# Reading the interface between a nanobody and GreA

The target is transcription elongation factor GreA from Deinococci: MPKEPVKMTARGLEKLKEELRYLKEEKRQELADYMGAALADGDLRESAAYDEARLLQSANEARIADLEELLHRAVVVENDGADAGVARLGASLTLAGEDGENLVFHLVGTHEADILEGRVSDESPLGQNLLGKRVGDQVVVTSPNGASSVFQVVNVSFE

The starting binder is a nanobody, numbered sequentially along its chain: QVQLVESGGGLVQAGDSLRLSCAASGLPLKFYIVGWFRQAPGREREFVASISYNNITSYGTDSVKGRFAISRDNAKNTMYLQMNSLKPEDTAVYYCAAGQSFNSLSDIDYWGQGTQVTVSS

This is the structural model for those sequences.
């Protein structure tokens, strides 16, 4: 059954393609060698090294399968220059708080999200709040503990 | 036995540089995402930097990204955090971490015990 397309940035697509190449062409073989060495230590099924090798190999194959499916569905969203001051997928936003602290967010596809580096899915609650915003607009950011803060958009740009 | 051991912390002056190391035993770092977190007194543990198994780096803030550099030496099973232009705000206990995913703190499989970095003005 065909699945719906997955929108992403050009940066995100290239990053996923390189990850897939690495997992298939390098990590898979390295894990096979590591697993082989773990088995050669004898039949120690309780061995932590053997158990770790099994988990790493299984995780690698699962990630490969996920990436192959994702890349089959991928559609790159290009920035065409129309209304370049409005936040949409591919935008970088700078938000200013009342205490002078700035936050930088990058609107990306769900599979490119990296919350630790400020890459926020356009499908997330925060991402949905950022979509359509322009310099001067306000954004309410709610922390996991329920506290909300108001920020003002001070920059919108595209890479 | 799996262990991550940090070293290289200490007391330095603002503007100085410091290099942290994280040596691993019992797990091959090249198969993991590895990185650094830090925790200042009275604050939550925060992400500093990571490097993936395919050498993609990530940094927690623009300030850190411009001053800190993460690297890994797979032959030595060790990762490093080069910290330049240190500020008093960088004072914290620095922890190395390894996991298959860094999407949240609960995804981290292994933590070091931490090394103290103190930056005086």
């Amino acid at each position: 059954m065909p699945k719906e397309p997955v929108k992403m940035t050009a940066r995100g697509l290239e990053k996923l393609k390189e990850e897939l190449r690495y997992l298939k062409e390098e990590k898979r073989q390295e894990l096979a060698d590591y697993m082989g060495a773990a088995l050669a230590d004898g039949d120690l099924r309780e061995s932590a090294a053997y158990d770790e090798a099994r988990l790493l190999q299984s995780a690698n194959e699962a990630r490969i399968a996920d990436l192959e499916e994702l890349l089959h569905r991928a559609v790159v969203v290009e920035n065409d220059g129309a209304d370049a001051g409005v936040a949409r997928l591919g935008a970088s936003l700078t938000l200013a708080g009342e205490d002078g602290e700035n936050l930088v967010f990058h609107l990306v596809g769900t599979h490119e999200a990296d919350i630790l580096e400020g890459r926020v899915s356009d499908e997330s609650p925060l991402g949905q709040n950022l979509l359509g915003k322009r310099v001067g607009d306000q954004v309410v950011v709610t922390s996991p503990n329920g506290a909300s803060s108001v920020f003002q958009v001070v920059n919108v740009s595209f890479e | 036995q799996v262990q991550l051991v940090e070293s290289g912390g200490g007391l330095v002056q603002a503007g100085d540089s410091l290099r942290l190391s994280c040596a691993a035993s019992g797990l091959p770092l090249k198969f993991y995402i590895v990185g650094w977190f830090r925790q200042a007194p009275g604050r939550e543990r925060e992400f500093v930097a990571s490097i993936s198994y395919n050498n993609i780096t990530s940094y927690g803030t623009d300030s850190v990204k411009g001053r800190f550099a993460i690297s890994r030496d797979n032959a030595k099973n060790t990762m490093y955090l080069q910290m330049n232009s240190l500020k008093p705000e960088d004072t914290a206990v620095y922890y190395c971490a390894a996991g298959q995913s860094f999407n949240s703190l609960s995804d981290i499989d292994y933590w070091g015990q931490g090394t103290q970095v103190t930056v005086s003005s």

The site spans helical target residues, including Y22, K27, Y34, E52 and L56, and a nearby loop around D114 to E117. At the start, the binder's CDR1 and CDR2 meet the helices, while its S58 and framework residue F47 reach the loop.

All structures and binding outcomes here are computed, and none has been tested by experiment. Each design is built from and compared with the reference, meaning the best design so far.

## P28A and N103K

Is the P28A/N103K variant predicted to bind less well than the starting design?

No, it is predicted to bind better. In CDR1, A28 keeps proline's packing against target Y34 and adds a backbone hydrogen bond to target E52, plausibly because alanine has the amide hydrogen that proline lacks. In CDR3, N103 only grazed target I115, whereas K103 hydrogen-bonds to the backbone of target A113. Either swap could explain the gain, and both are carried forward.

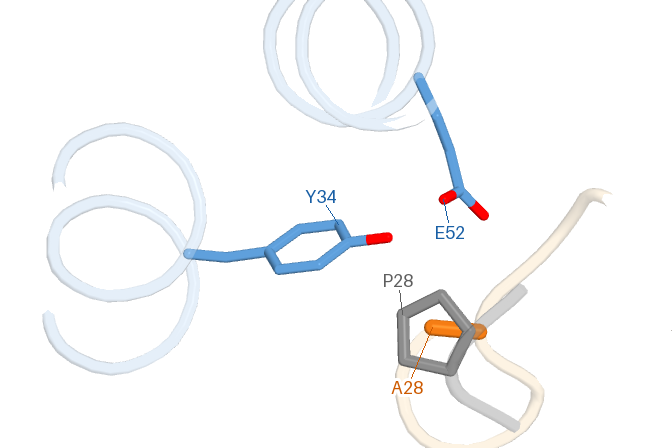
P28A beside target Y34 and E52, with the old side chain gray, the new one orange and target residues blue. Only one of the repeated predictions is pictured each time, with dashes for its possible hydrogen bonds; a bond that most other predictions lack is treated as absent in the text.

## K30R, Y53G and S58G

Is modelled binding preserved, improved or reduced following K30R, Y53G and S58G?

It improves. In CDR2, Y53 had hydrogen-bonded to target E19 and Y22 and packed against Y22, L23 and K27, while G53 merely brushes Y22. G58 gives up serine's hydrogen bond to target E117, and CDR1 position 30 stays marginal. Although binder E44 gains packing against target P144, the contacts do not readily explain the improvement. The glycines may let CDR2 settle more comfortably. This design becomes the reference.

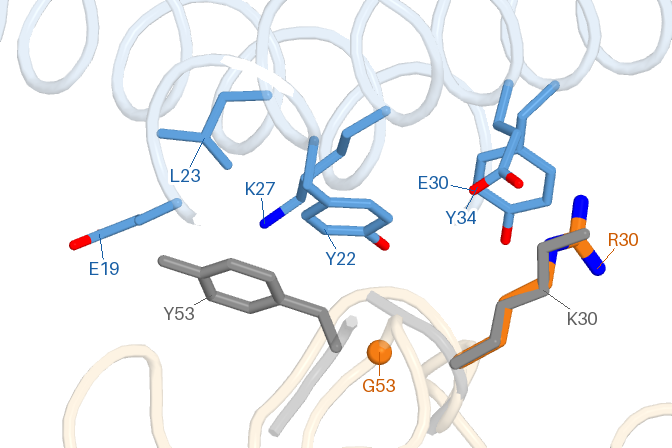
Y53G and K30R near target E19, Y22, L23, K27, E30 and Y34.

## A28Y, Y32V and G53W

Do A28Y, Y32V and G53W make the predicted association less stable?

Yes, far less stable. No reliable bound arrangement emerges, so the new contacts are unknown. In the reference, CDR1 residue Y32 hydrogen-bonds to target E52 and packs against L56. Valine cannot form that side-chain bond, and the large rings at binder positions 28 and 53 may crowd target Y34 and Y22. The reference stays.

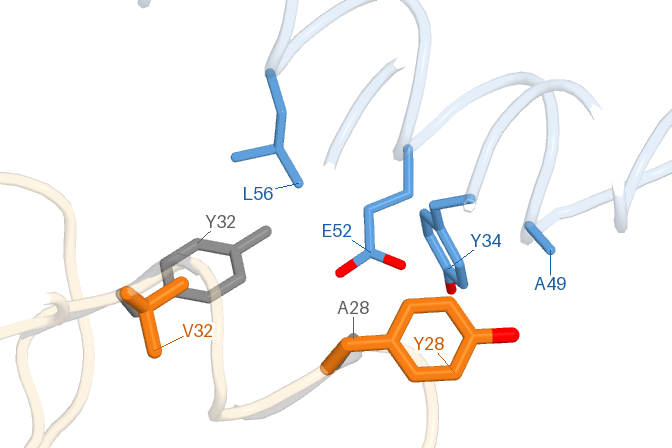
A28Y and Y32V laid onto the reference pose, with target Y34, A49, E52 and L56.

## Q100F and K103N

Is the Q100F/K103N variant expected to bind less well than the reference?

Yes, it is expected to bind less well. In CDR3, F100 packs against target L56 and A59, which glutamine only skimmed. However, the reference's K103 packs against target D114 and pairs backbone to backbone with I115, while N103 makes only glancing contact with that loop. The lost grip may outweigh the new hydrophobic packing. Neither swap is kept.

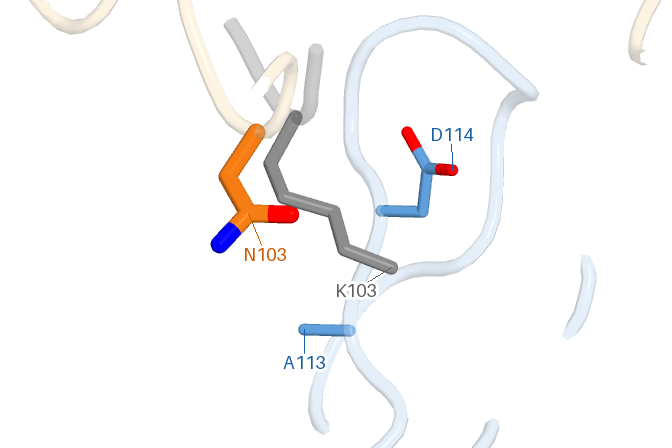
K103N beside target A113 and D114.

## R30W, Y32H and Q100Y

Following R30W, Y32H and Q100Y, is predicted binding preserved, improved or reduced?

It is greatly reduced, and the binder cannot be placed with confidence. Histidine is shorter than tyrosine and may not span target E52 and L56 as Y32 does. The other swaps put aromatic rings at lightly engaged positions, with effects that cannot be separated. The reference is unchanged.

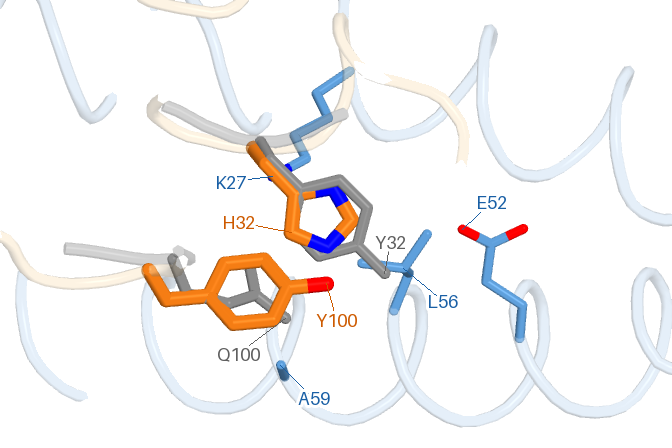
Q100Y and Y32H laid onto the reference pose, with target K27, E52, L56 and A59.

## Y32K, N54L and F102G

Do Y32K, N54L and F102G destabilize the modelled complex?

Yes, the modelled complex is much less stable, with no dependable pose. Lysine could in principle pair with target E52, but it lacks the ring that Y32 lays against L56. Leucine replaces a polar CDR2 residue resting on target Y22, and glycine may loosen CDR3 near target D114 and L116. All three swaps are dropped.

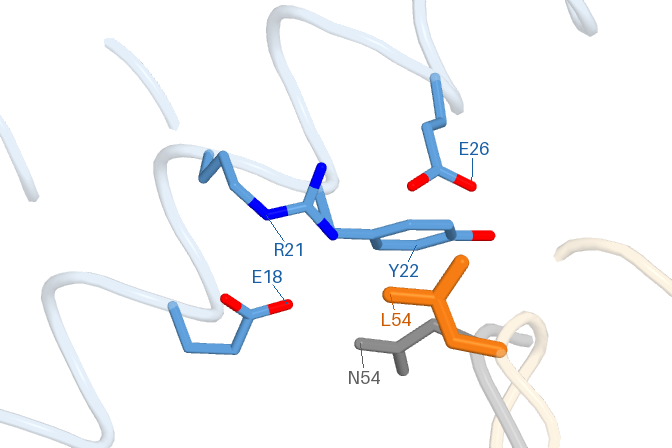
N54L laid onto the reference pose, with target E18, R21, Y22 and E26.

## A28Y and G58H

Does the A28Y/G58H variant have weaker predicted binding than the reference?

Yes, far weaker. Y28 retains the backbone hydrogen bond to target E52 but loses alanine's packing against Y34, suggesting that a compact residue fits better. H58 hydrogen-bonds to and packs against target E117, and binder R30 gains a salt bridge with target E30. These additions do not rescue the design, and the contacts leave the size of the drop unexplained. The reference holds.

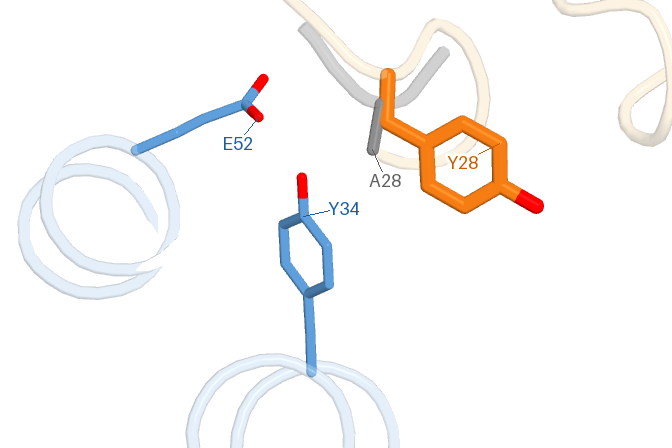
A28Y beside target Y34 and E52.

## N54Q, G58D and K103Y

Is computed binding preserved, improved or reduced by N54Q, G58D and K103Y?

It is sharply reduced. Q54 packs against target Y22 as asparagine did. D58, however, brings a negative charge close to target E117, where repulsion is likely. Y103 still packs against target D114 but loses the backbone pairing with I115. Both changes could weaken the hold on this acidic loop, and the design is set aside.

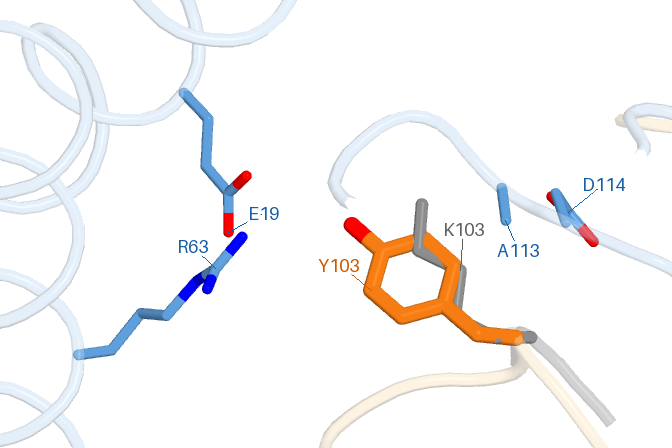
K103Y among target E19, R63, A113 and D114.

## L27Y, G53L and G58N

Do L27Y, G53L and G58N make the expected association less stable?

Yes, much less stable, and the binder's position becomes uncertain. In the reference, these three binder positions only brush target E52, Y22 and E117, respectively. Light contact need not mean spare room: larger residues could crowd the target or reshape CDR1 and CDR2. None is carried forward.

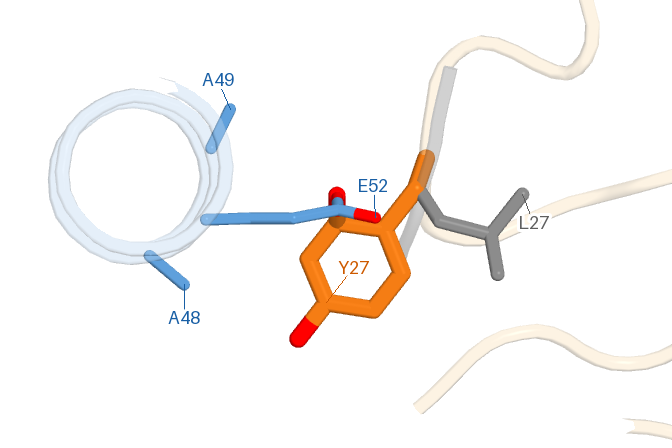
L27Y near target A48, A49 and E52.

## G26I and F31Y

Is the G26I/F31Y variant predicted to bind less well than the reference?

Yes, far less well, with no trustworthy docking. The reference's F31 nestles among target K27, E30, L31, Y34 and L56, and its backbone hydrogen-bonds to K27. An added hydroxyl may be hard to accommodate there. Equally, isoleucine may disturb CDR1 by replacing the flexible G26 near target E52. The reference remains.

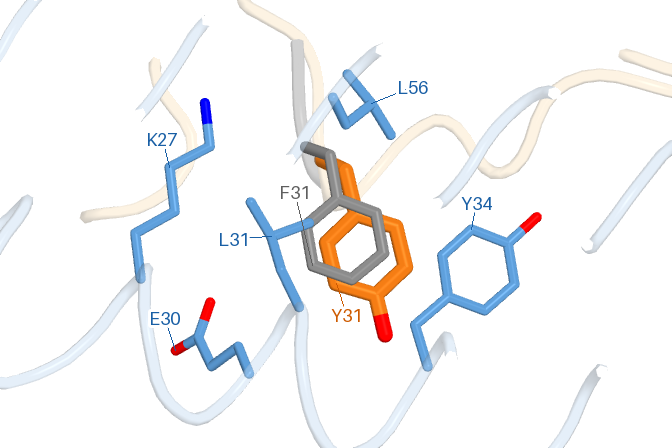
F31Y among target K27, E30, L31, Y34 and L56.

## N54S, I56D and F102M

Is predicted binding preserved, improved or reduced after N54S, I56D and F102M?

It is improved. In CDR2, I56 had no lasting target contact, whereas D56 forms a salt bridge with target K15. S54 still rests on target Y22, and M102 stays at the fringe of target D114 and L116. Binder K103 extends its backbone pairing to target L116, while binder E44 loses its contact with target P144. The salt bridge is a plausible contributor, though it is not tested alone. All three swaps enter the reference.

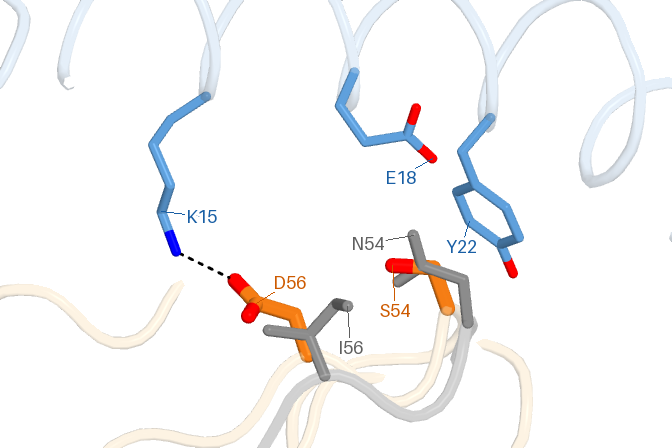
N54S and I56D near target K15, E18 and Y22.

## S54N, T57I and S106G

Do S54N, T57I and S106G make the modelled association less stable?

No, modelled stability is about the same. N54 packs against target Y22 just as serine does, and binder positions 57 and 106 have no persistent target contact before or after. This suggests that N54S was not the main source of the previous gain. The reference keeps its place.

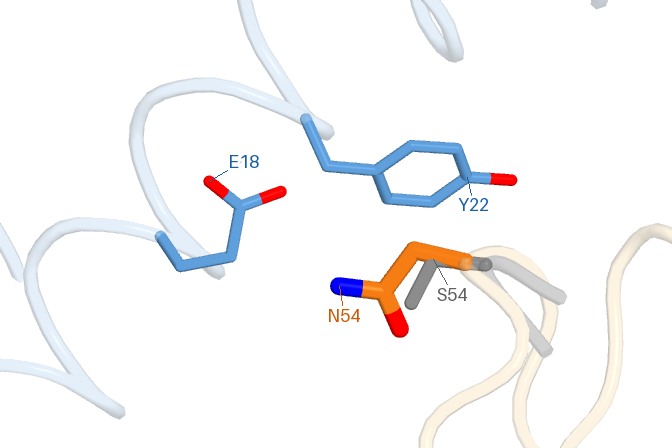
S54N beside target E18 and Y22.

## L27K, M102V and K103E

Is the L27K/M102V/K103E variant expected to bind less well than the reference?

Yes, far less well. Binder K27 gains packing against target E52, and V102 remains peripheral. E103 loses lysine's packing against target D114 and its backbone bonds to I115 and L116, perhaps because the acidic loop repels glutamate. Binder Q100, which packs against target L56 in the current reference, also loses that contact. The swaps are discarded.

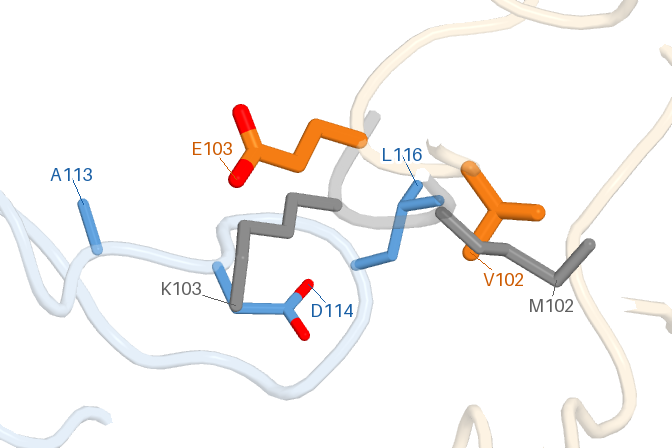
K103E and M102V near target A113, D114 and L116.

## G53W, T57I and K103S

Is modelled binding preserved, improved or reduced following G53W, T57I and K103S?

It is greatly reduced. W53 packs against target Y22 and L23 and makes a backbone hydrogen bond to Y22, recalling the starting tyrosine. S103 keeps the backbone bond to target I115 but loses the bond to L116 and the packing against D114. I57 remains out of contact and seemed tolerated earlier, so bulk at 53 or the loss of lysine is the likelier cause. The reference stands.

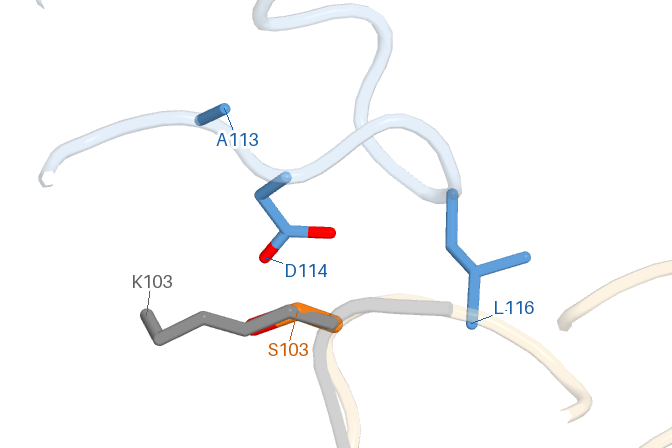
K103S beside target A113, D114 and L116.

## L27F, Y32H and D56E

Do L27F, Y32H and D56E make the predicted association less stable?

Yes, it becomes less stable. E56 preserves the salt bridge with target K15, and F27 grazes target E52 much as leucine did. H32 loses tyrosine's hydrogen bond to target E52 and its packing against L56, and binder Q100 also slips from target L56. The contacts point toward Y32H, without isolating it. These swaps are not kept.

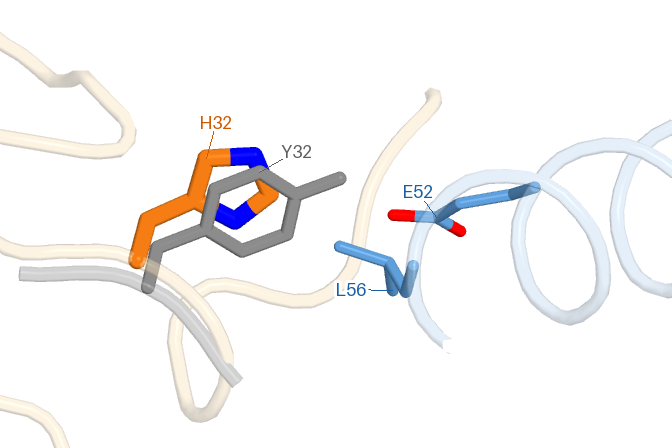
Y32H beside target E52 and L56.

## What GreA wants from a binder

The best design carries P28A, K30R, Y53G, N54S, I56D, S58G, F102M and N103K. Its predicted binding is far better than that of the start, and its interface is modelled with confidence.

Its sequence is: QVQLVESGGGLVQAGDSLRLSCAASGLALRFYIVGWFRQAPGREREFVASISGSNDTGYGTDSVKGRFAISRDNAKNTMYLQMNSLKPEDTAVYYCAAGQSMKSLSDIDYWGQGTQVTVSS

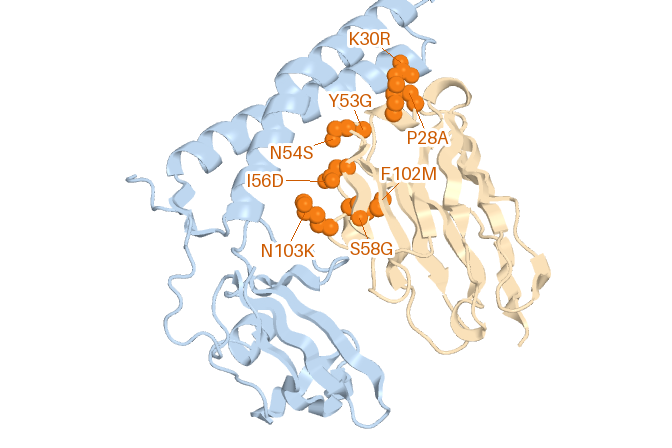
The whole final complex, with the target pale blue, the binder pale orange and side chains that differ from the start as orange spheres.

Because swaps always came in groups, the preference at each position is an inference. On the helices, the predictions favor a compact A28 against target Y34, with its backbone free to bond to E52. They favor keeping F31 in its largely hydrophobic niche and Y32 across target E52 and L56, with Q100 also resting on L56. In CDR2, they favor serine or asparagine at 54 against target Y22 and an acidic residue at 56 facing target K15.

At the target's acidic loop, the predictions favor K103, packed against D114 and backbone-paired with I115 and L116. The binder's framework residues F37 and F47 supply hydrophobic packing against L116.

The predictions disfavor replacing the binder's Y32 or K103, placing negative charge at 58 or 103, putting a large ring at 28, and enlarging the glycines at 53 and 58, even when a larger side chain adds contacts.